Reshaping an antibody Fv against a bacterial OB-fold protein

The surface covered by this antibody Fv was a patch of beta strands, rich in charged side chains, together with an adjoining loop that carried a phenylalanine. It belonged to an OB-fold domain-containing protein from Pasteurellaceae. All structures were computed, as was every verdict on whether a swap strengthened or weakened binding; nothing was measured.

Target sequence: MKKLTVLSTLAAATLLAACSQPTSQNQTFGANTTSIVTVAQAKSSHDDSRVTLEGKILRQVDNDEYIFADATGDIKIEIDDHVWNGLNVTPNDKIRIQGKLDKETFHSSIDVYTVEKAQ

Starting Fv: VH: QVELVQSGAEVKKPGESLKISCKGSGYTLIDYHIGWVRQAPGKGLEWMGIIDPEKSATRYSPSFQGQVTISADKSISTAYLQWSSLKASDTAMYYCATYRSPSGTLAYWGQGTLVTVSS VL: DIALTQPASVSGSPGQSITISCTGTSSDVGNYNSFSWYQQHPGKAPKLMIYDVSERSSGVSNRFSGSKSGNTASLTISGLQAEDEADYYCSSTEKKSVDLVFGGGTKLTVL

Predicted complex (target, then binder):
């Protein structure tokens, strides 16, 4: 498990108050309204946490396994074929993923269950 | 910008104890895992184990479990490798290196510490 | 129980391309993670050249390229130069334990 900086980790922890509903609205039943976290913040989360991130897929490293990155770092993600749901992305596309953090003593990864283009 | 500086060469006798060090500079070691690698004279590289200095978690190669102790003091950005009782077969070059989590690679290496154990 | 097998030596002439192989074996299917390659000149620490099968480490010449087919990784050095003469090690990690394993190393001689 690797962290980019002590300041990034600390700042992420202190700013988690931003489980902000950007929006604005009364609670909606059945809507996925989750805070977007950075890769660094996700790596500091508890095992099995559900996380939402925005970033890019830099490359594929094995069957269904990719390197996902944002400005704070990179992390391995697993996206099964059916999760793609016909989506086509390039390394230049900004995407949003939702998944479950799989945290081991010396490595973290995200089992992705939702992928979509961001913007 | 990550630099790892190891302690100087050691000449020891069988049965003596030894603790060698690996100090990070440029970046701190707080955000990196540190691996130790042995290279006996004229031989290949052998992975010995890994430490997460932040969590004080260690893992050893089965070949080195119980043979050495890996530790760290994150307050001074230093990792350690130590023997309670050296053997002549411990004569080798010992490297520390930063472990890059998503890839499982040793990205930045110290200069090595030569340990010579002879009567 | 992963083992990485490399040829003991390879040689080439300046300007040629050469390939060094690294074949993993395992008693358990799917135990390998990604492959990486290290260069070591005599008396020097190893240097990471390639990670994630084919990604060049920062500052590494594009004359070095990596690939994989099945459990065999390959390091290809094109336009061979005298300074490429070194020992080359592949490595991989076990998916569950993150234990890192090195191959036995390949001595490259530039003739």
């Amino acid at each position: 498990m690797k962290k980019l900086t002590v300041l990034s980790t600390l700042a992420a922890a202190t700013l988690l108050a931003a489980c902000s509903q950007p929006t604005s609205q009364n609670q909606t039943f059945g809507a996925n309204t989750t805070s977007i976290v950075t890769v660094a913040q996700a790596k500091s989360s508890h095992d099995d946490s559900r996380v939402t991130l925005e970033g890019k897929i830099l490359r594929q490293v094995d069957n269904d396994e990719y390197i996902f990155a944002d400005a704070t770092g990179d992390i391995k993600i697993e996206i099964d074929d059916h999760v793609w749901n016909g989506l086509n992305v390039t390394p230049n596309d900004k995407i949003r993923i939702q998944g479950k953090l799989d945290k081991e003593t010396f490595h973290s990864s995200i089992d992705v269950y939702t992928v979509e283009k961001a913007q | 910008q990550v630099e790892l500086v190891q302690s100087g060469a050691e000449v020891k006798k069988p049965g003596e104890s030894l603790k060698i060090s690996c100090k990070g500079s440029g970046y701190t070691l707080i955000d990196y895992h540190i691996g130790w690698v042995r290279q006996a004279p004229g031989k290949g590289l052998e992975w010995m184990g890994i430490i997460d200095p932040e969590k004080s978690a260690t893992r050893y190669s089965p070949s080195f479990q119980g043979q050495v102790t890996i530790s760290a003091d994150k307050s001074i950005s230093t990792a350690y490798l130590q023997w309670s009782s050296l053997k002549a077969s411990d004569t080798a070059m010992y490297y520390c290196a930063t472990y890059r989590s998503p890839s499982g690679t040793l990205a930045y290496w110290g200069q090595g510490t030569l340990v010579t154990v002879s009567s | 129980d992963i083992a990485l097998t490399q040829p003991a030596s390879v040689s080439g002439s300046p300007g040629q391309s050469i390939t060094i192989s690294c074949t993993g074996t395992s008693s358990d299917v799917g135990n390998y993670n990604s492959f990486s390659w290290y260069q070591q000149h005599p008396g020097k620490a190893p240097k990471l050249m390639i990670y994630d099968v084919s990604e060049r480490s920062s500052g590494v010449s594009n004359r070095f390229s990596g690939s994989k087919s099945g459990n065999t990784a390959s390091l290809t050095i094109s336009g061979l130069q005298a300074e490429d003469e070194a020992d080359y090690y592949c490595s991989s990690t076990e998916k569950k334990s993150v234990d890192l394993v090195f191959g036995g190393g390949t001595k490259l001689t530039v003739l």

Numbering is sequential along each chain and follows no antibody scheme. In the starting model, VH H33, I50, D52 and R59 gathered with VL V98 around target F106. On the strands, VH R100 formed a salt bridge with target D74, and VH P102 rested on target I67 and D74. VL D52 and K95 paired with target R59 and D62, respectively. Each round was built on the current lead, initially this design.

Round 1. Once VH D52G/VL N33D was in the sequence, predicted affinity was far lower, and the swaps were dropped. VH D52 had lain against target F106, and VL N33 had hydrogen-bonded to target K76, whereas the variant could not be placed reliably. Glycine may have removed a wall around the phenyl ring, and an aspartate side chain cannot donate a hydrogen bond as asparagine does, but the two effects were not separated.

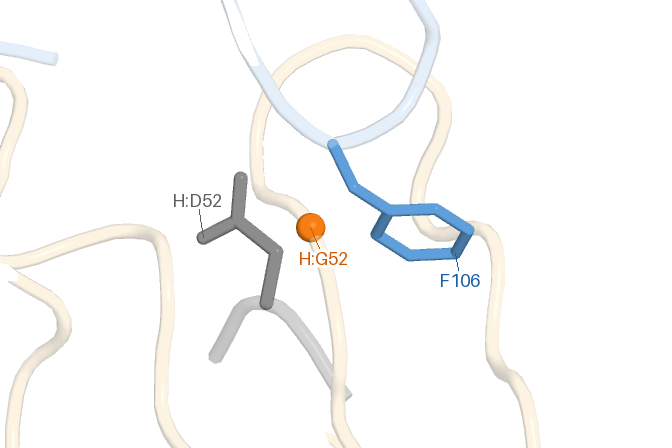
VH D52G near target F106, with the old side chain in gray, the new residue in orange and the target in blue. Each close-up shows one of several predicted models, with close polar atoms joined by dashes; the text follows the consensus of the predictions, so the two can differ.

Round 2. The VH D31I/I50T variant was expected to bind much more weakly than the current lead. VH D31 had made no lasting contact, while VH I50 had touched target F106. No dependable binding mode emerged. A smaller, more polar threonine would plausibly cover the ring less well, although the swap at VH 31 may also have contributed.

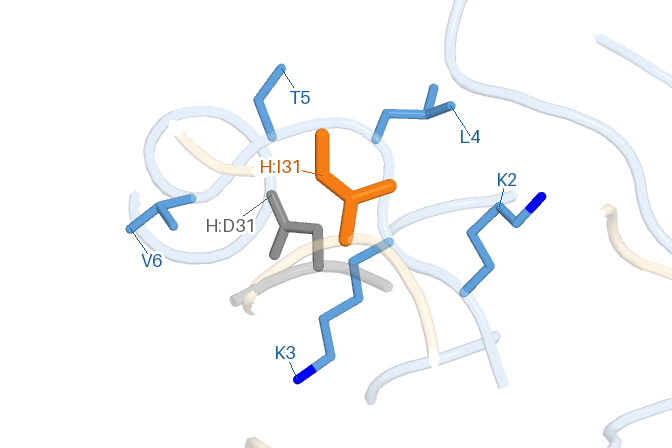
VH D31I, overlaid on the earlier design's pose, with target K2 through V6.

Round 3. From what the model said, VL N33K likely diminished binding. The asparagine had hydrogen-bonded to target K76, and with lysine the position of the Fv became uncertain. Placing a longer, positively charged side chain beside a target lysine seemed a poor exchange for a neutral hydrogen-bonding partner.

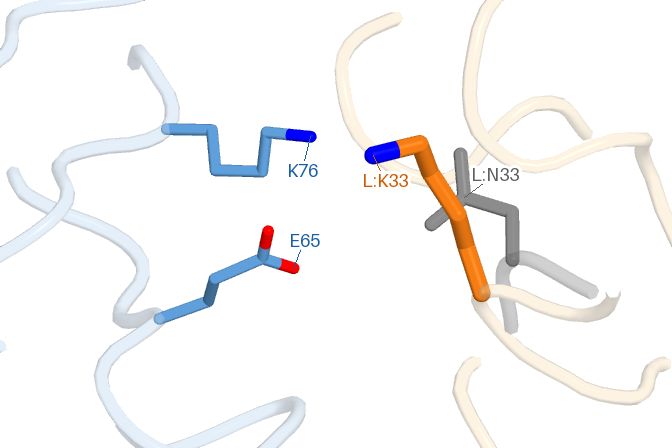
VL N33K with target E65 and K76.

Round 4. What VH I30L/D31Y did to predicted binding was reduce it. Neither of the original CDR-H1 residues had engaged the target consistently, and the variant gave no trustworthy complex, so the contacts did not explain the loss.

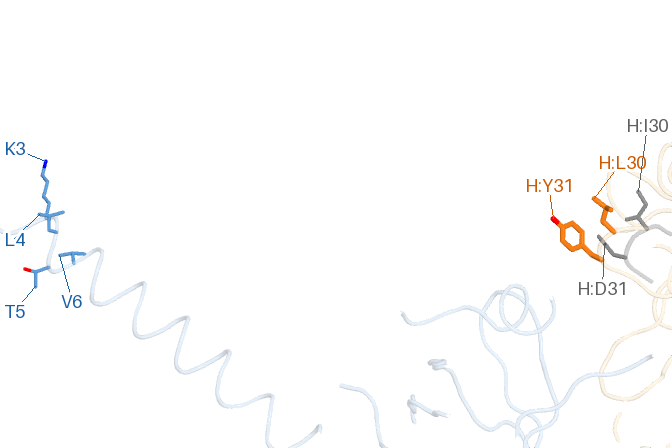
VH I30L/D31Y with target K3, L4, T5 and V6.

Round 5. With VH R100F/VL K95R in place, the target was engaged far worse in the model than by the current lead. The original residues had formed salt bridges with target D74 and D62, respectively, and their replacements could not be located with confidence. Phenylalanine removed a charge, while arginine kept one but altered its reach and shape; either could have mattered.

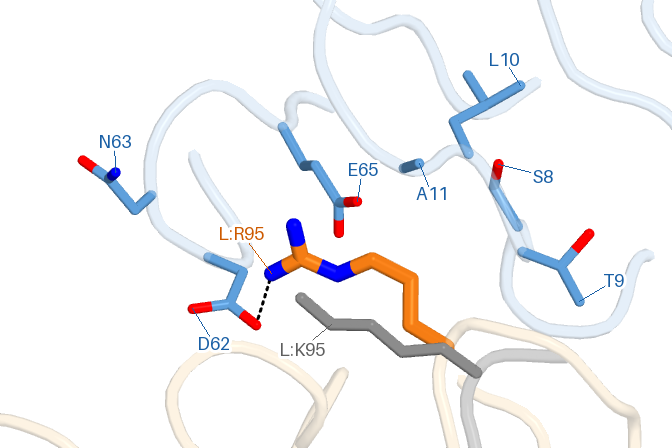
VL K95R with target D62, N63, E65 and the stretch from S8 to A11.

Round 6. Once VH T28W/VL E55W was introduced, computed affinity was lower. VH T28 had only grazed target V6, whereas VL E55 had leaned on target R59. The variant found no convincing orientation, leaving it unclear how either bulky indole was accommodated.

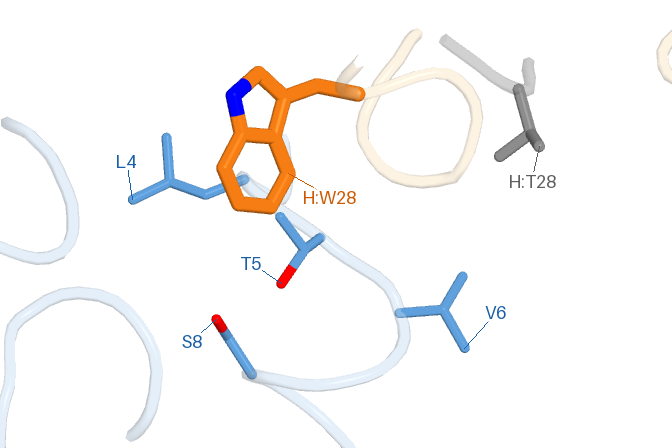
VH T28W, superposed on the earlier design's pose, with target L4, T5, V6 and S8.

Round 7. The variant carrying VL E55W alone was predicted to bind more weakly than the current lead, again without a well-defined complex. This swap was therefore unfavorable even without its partner from round 6. Glutamate probably suited the neighboring target R59 because its negative charge complemented the arginine, which a large neutral ring could not do in the same way.

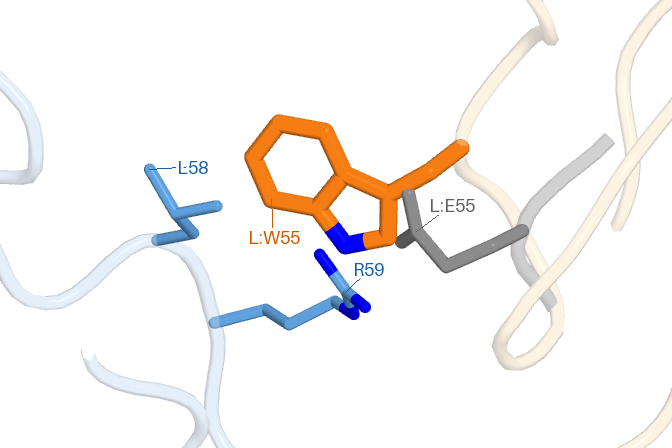
VL E55W with target L58 and R59.

Round 8. According to the model, VH Y99E/S101R likely weakened binding. VH Y99 had no persistent target contact, and VH S101 had merely brushed target F106 and H107. The new charges may have disturbed the shape of CDR-H3, but the variant's placement was too uncertain for contacts to supply an explanation.

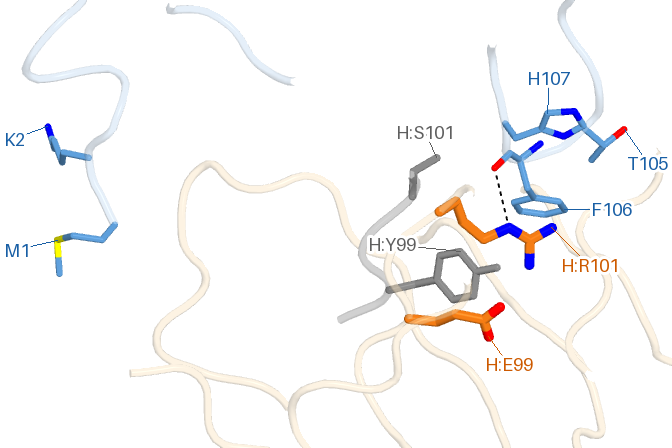
VH Y99E/S101R with target M1, K2, T105, F106 and H107.

Round 9. The effect of VH A57D/R100N on computed binding was to reduce it sharply, so the starting design remained the current lead. VH A57 had skimmed target T105 and F106, and VH R100 had paired with target D74. No reliable arrangement was found afterward. A carboxylate beside the phenyl ring could have been costly, as could an asparagine too short to reach the target aspartate.

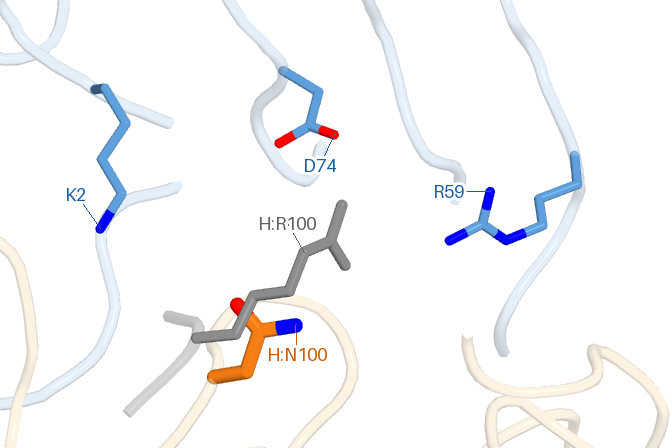
VH R100N with target K2, R59 and D74.

Round 10. With VH E54D/VL V98M in place, the target was predicted to be engaged better, and this variant became the current lead. VH 54 made no stable contact as either acid, and VL M98 lay against target F106 as valine had. The Fv shifted, bringing VH A57 onto target F106 and VH P102 onto target K76. The longer, flexible methionine may have let the ring seat more snugly, though neither swap was tested alone.

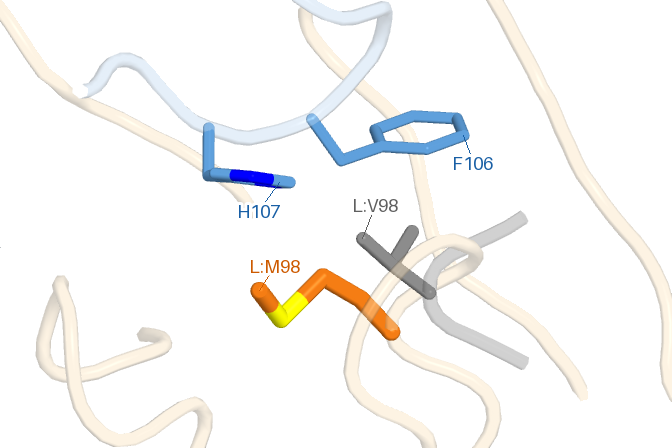
VL V98M with target F106 and H107.

Round 11. Once VH R100Y/VL S57P was in the sequence, modelled affinity was higher, and both swaps were kept. In the round 10 design, VH R100 no longer held a steady contact. Tyrosine there hydrogen-bonded to target R59 and D74 and pressed against that aspartate, while the Fv moved again and VH P102 left target K76. A hydroxyl that both donates and accepts hydrogen bonds seemed well matched to this mixed-charge patch. VL 57 had no regular partner before or after, but an indirect contribution from proline remained possible.

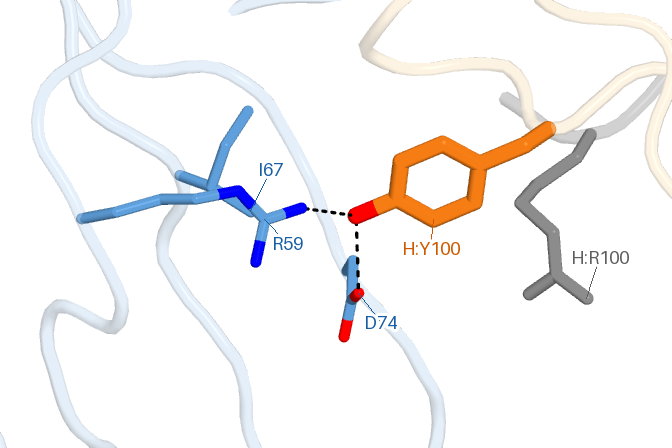
VH R100Y with target R59, I67 and D74.

Round 12. The VH S101E variant was expected to bind far more strongly than the current lead, and replaced it. Serine had scarcely reached target H107. As the complex readjusted, glutamate formed a salt bridge with target K43 and a hydrogen bond to the backbone of target S108. It also lay along target H107, hydrogen-bonding to it through both main chain and side chain. The gain belonged to this single swap, presumably because its extra length delivered a carboxylate to a positive charge and nearby donors.

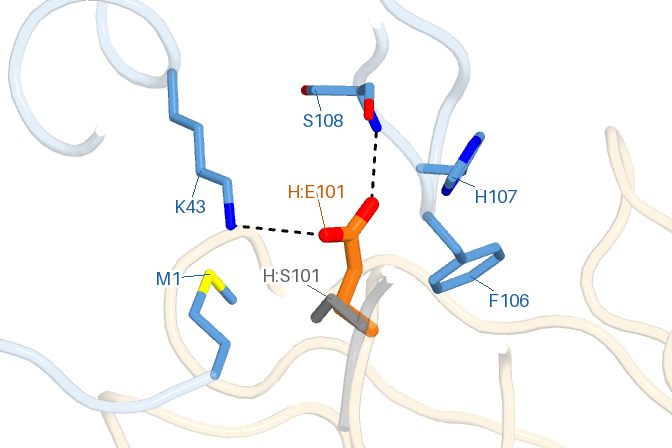
VH S101E with target K43, F106, H107 and S108.

Round 13. Judging from the model, VH D31R/P102L likely diminished binding greatly, and it was not kept. VH 31 still lacked a steady partner, and leucine touched target D74 and I75 just as proline had. However, VH Y100 lost its hold on target R59 and D74, which a new backbone hydrogen bond from VL K95 to target H107 evidently did not offset. Proline's rigidity may have helped aim the tyrosine, although a cost from the added arginine could not be excluded.

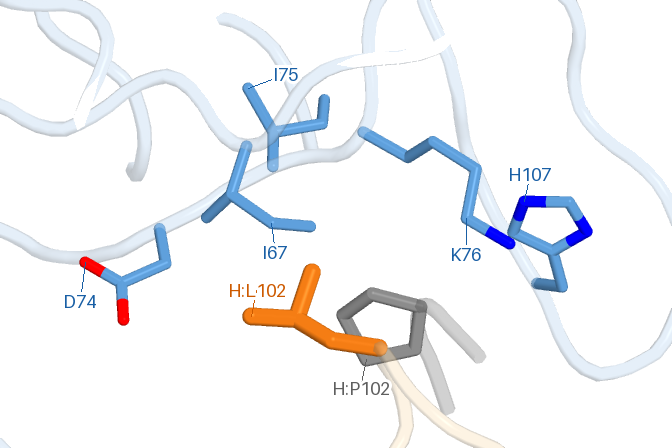
VH P102L with target I67, D74, I75, K76 and H107.

Round 14. What the reversion VH Y100R did to predicted binding was cut it severely, leaving the current lead unchanged. Arginine made no sustained contact where tyrosine had engaged target R59 and D74. Next door, VH E101 lost its packing and side-chain hydrogen bond with target H107, along with its bond to the target S108 backbone. This isolated the tyrosine's value in this background and suggested that it also helped position the glutamate.

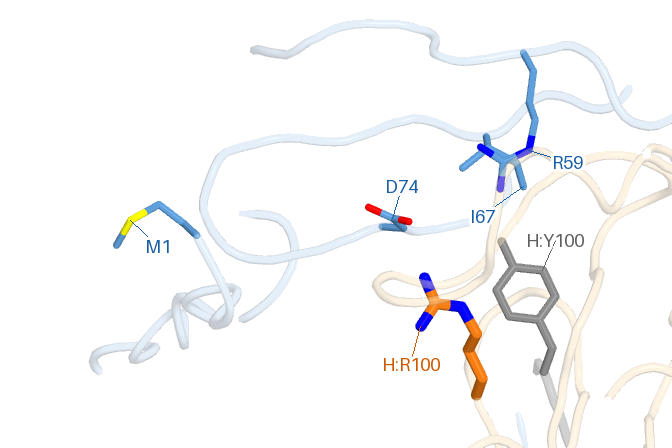
VH Y100R with target R59, I67 and D74.

Round 15. With VH H33F/E101W in place, modelled engagement was far worse than for the current lead, and the pair was discarded. Phenylalanine touched target K2 and F106 but lacked the histidine's hydrogen bond to the F106 backbone. Tryptophan bonded to that backbone and spread over target K43, I75, H107 and S108, without the glutamate's salt bridge or other polar links. The Fv shifted: VH P102 gained target I67, but VH A57 left target F106 and VH Y100 left target D74. Aromatic bulk apparently could not replace the polar interactions, though each swap's share was unknown.

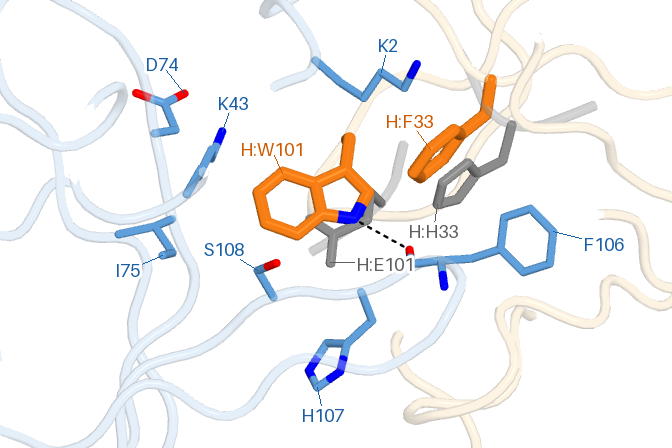
VH H33F/E101W with target K2, K43, D74, I75, F106, H107 and S108.

The best design overall came from round 12. It carried VH E54D/R100Y/S101E and VL S57P/V98M, had a confidently modelled interface, and was predicted to bind far better than the start.

Final Fv: VH: QVELVQSGAEVKKPGESLKISCKGSGYTLIDYHIGWVRQAPGKGLEWMGIIDPDKSATRYSPSFQGQVTISADKSISTAYLQWSSLKASDTAMYYCATYYEPSGTLAYWGQGTLVTVSS VL: DIALTQPASVSGSPGQSITISCTGTSSDVGNYNSFSWYQQHPGKAPKLMIYDVSERPSGVSNRFSGSKSGNTASLTISGLQAEDEADYYCSSTEKKSMDLVFGGGTKLTVL

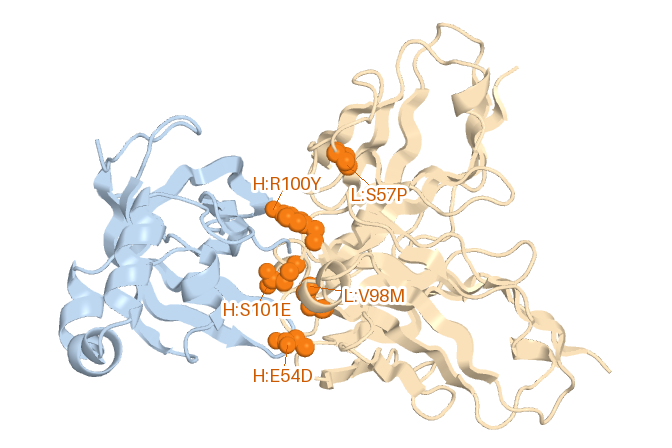
The whole final complex, with the target in pale blue, the Fv in pale orange and side chains that differ from the start as orange spheres.

The predictions favored a binder that enclosed target F106 and met the surrounding charges with well-placed polar groups. The enclosure came from VH H33, I50, D52, A57 and R59 with VL M98, the histidine also bonding to the target backbone. The clearest preferences lay in CDR-H3: tyrosine at VH 100 to span target R59 and D74, and glutamate at VH 101 to reach target K43, H107 and S108, probably supported by proline at VH 102.

On VL, the models favored neutral N33 beside target K76 and acidic E55 beside target R59. The final interface also paired VL D52 with target R59, VL K95 with target D62 and E65, and VL K96 with target E104. Single swaps argued against lysine at VL 33, tryptophan at VL 55 and a return to arginine at VH 100. Paired swaps argued, less directly, against shrinking the side chains around target F106, replacing the CDR-H3 proline, or trading polar partners for larger hydrophobic rings.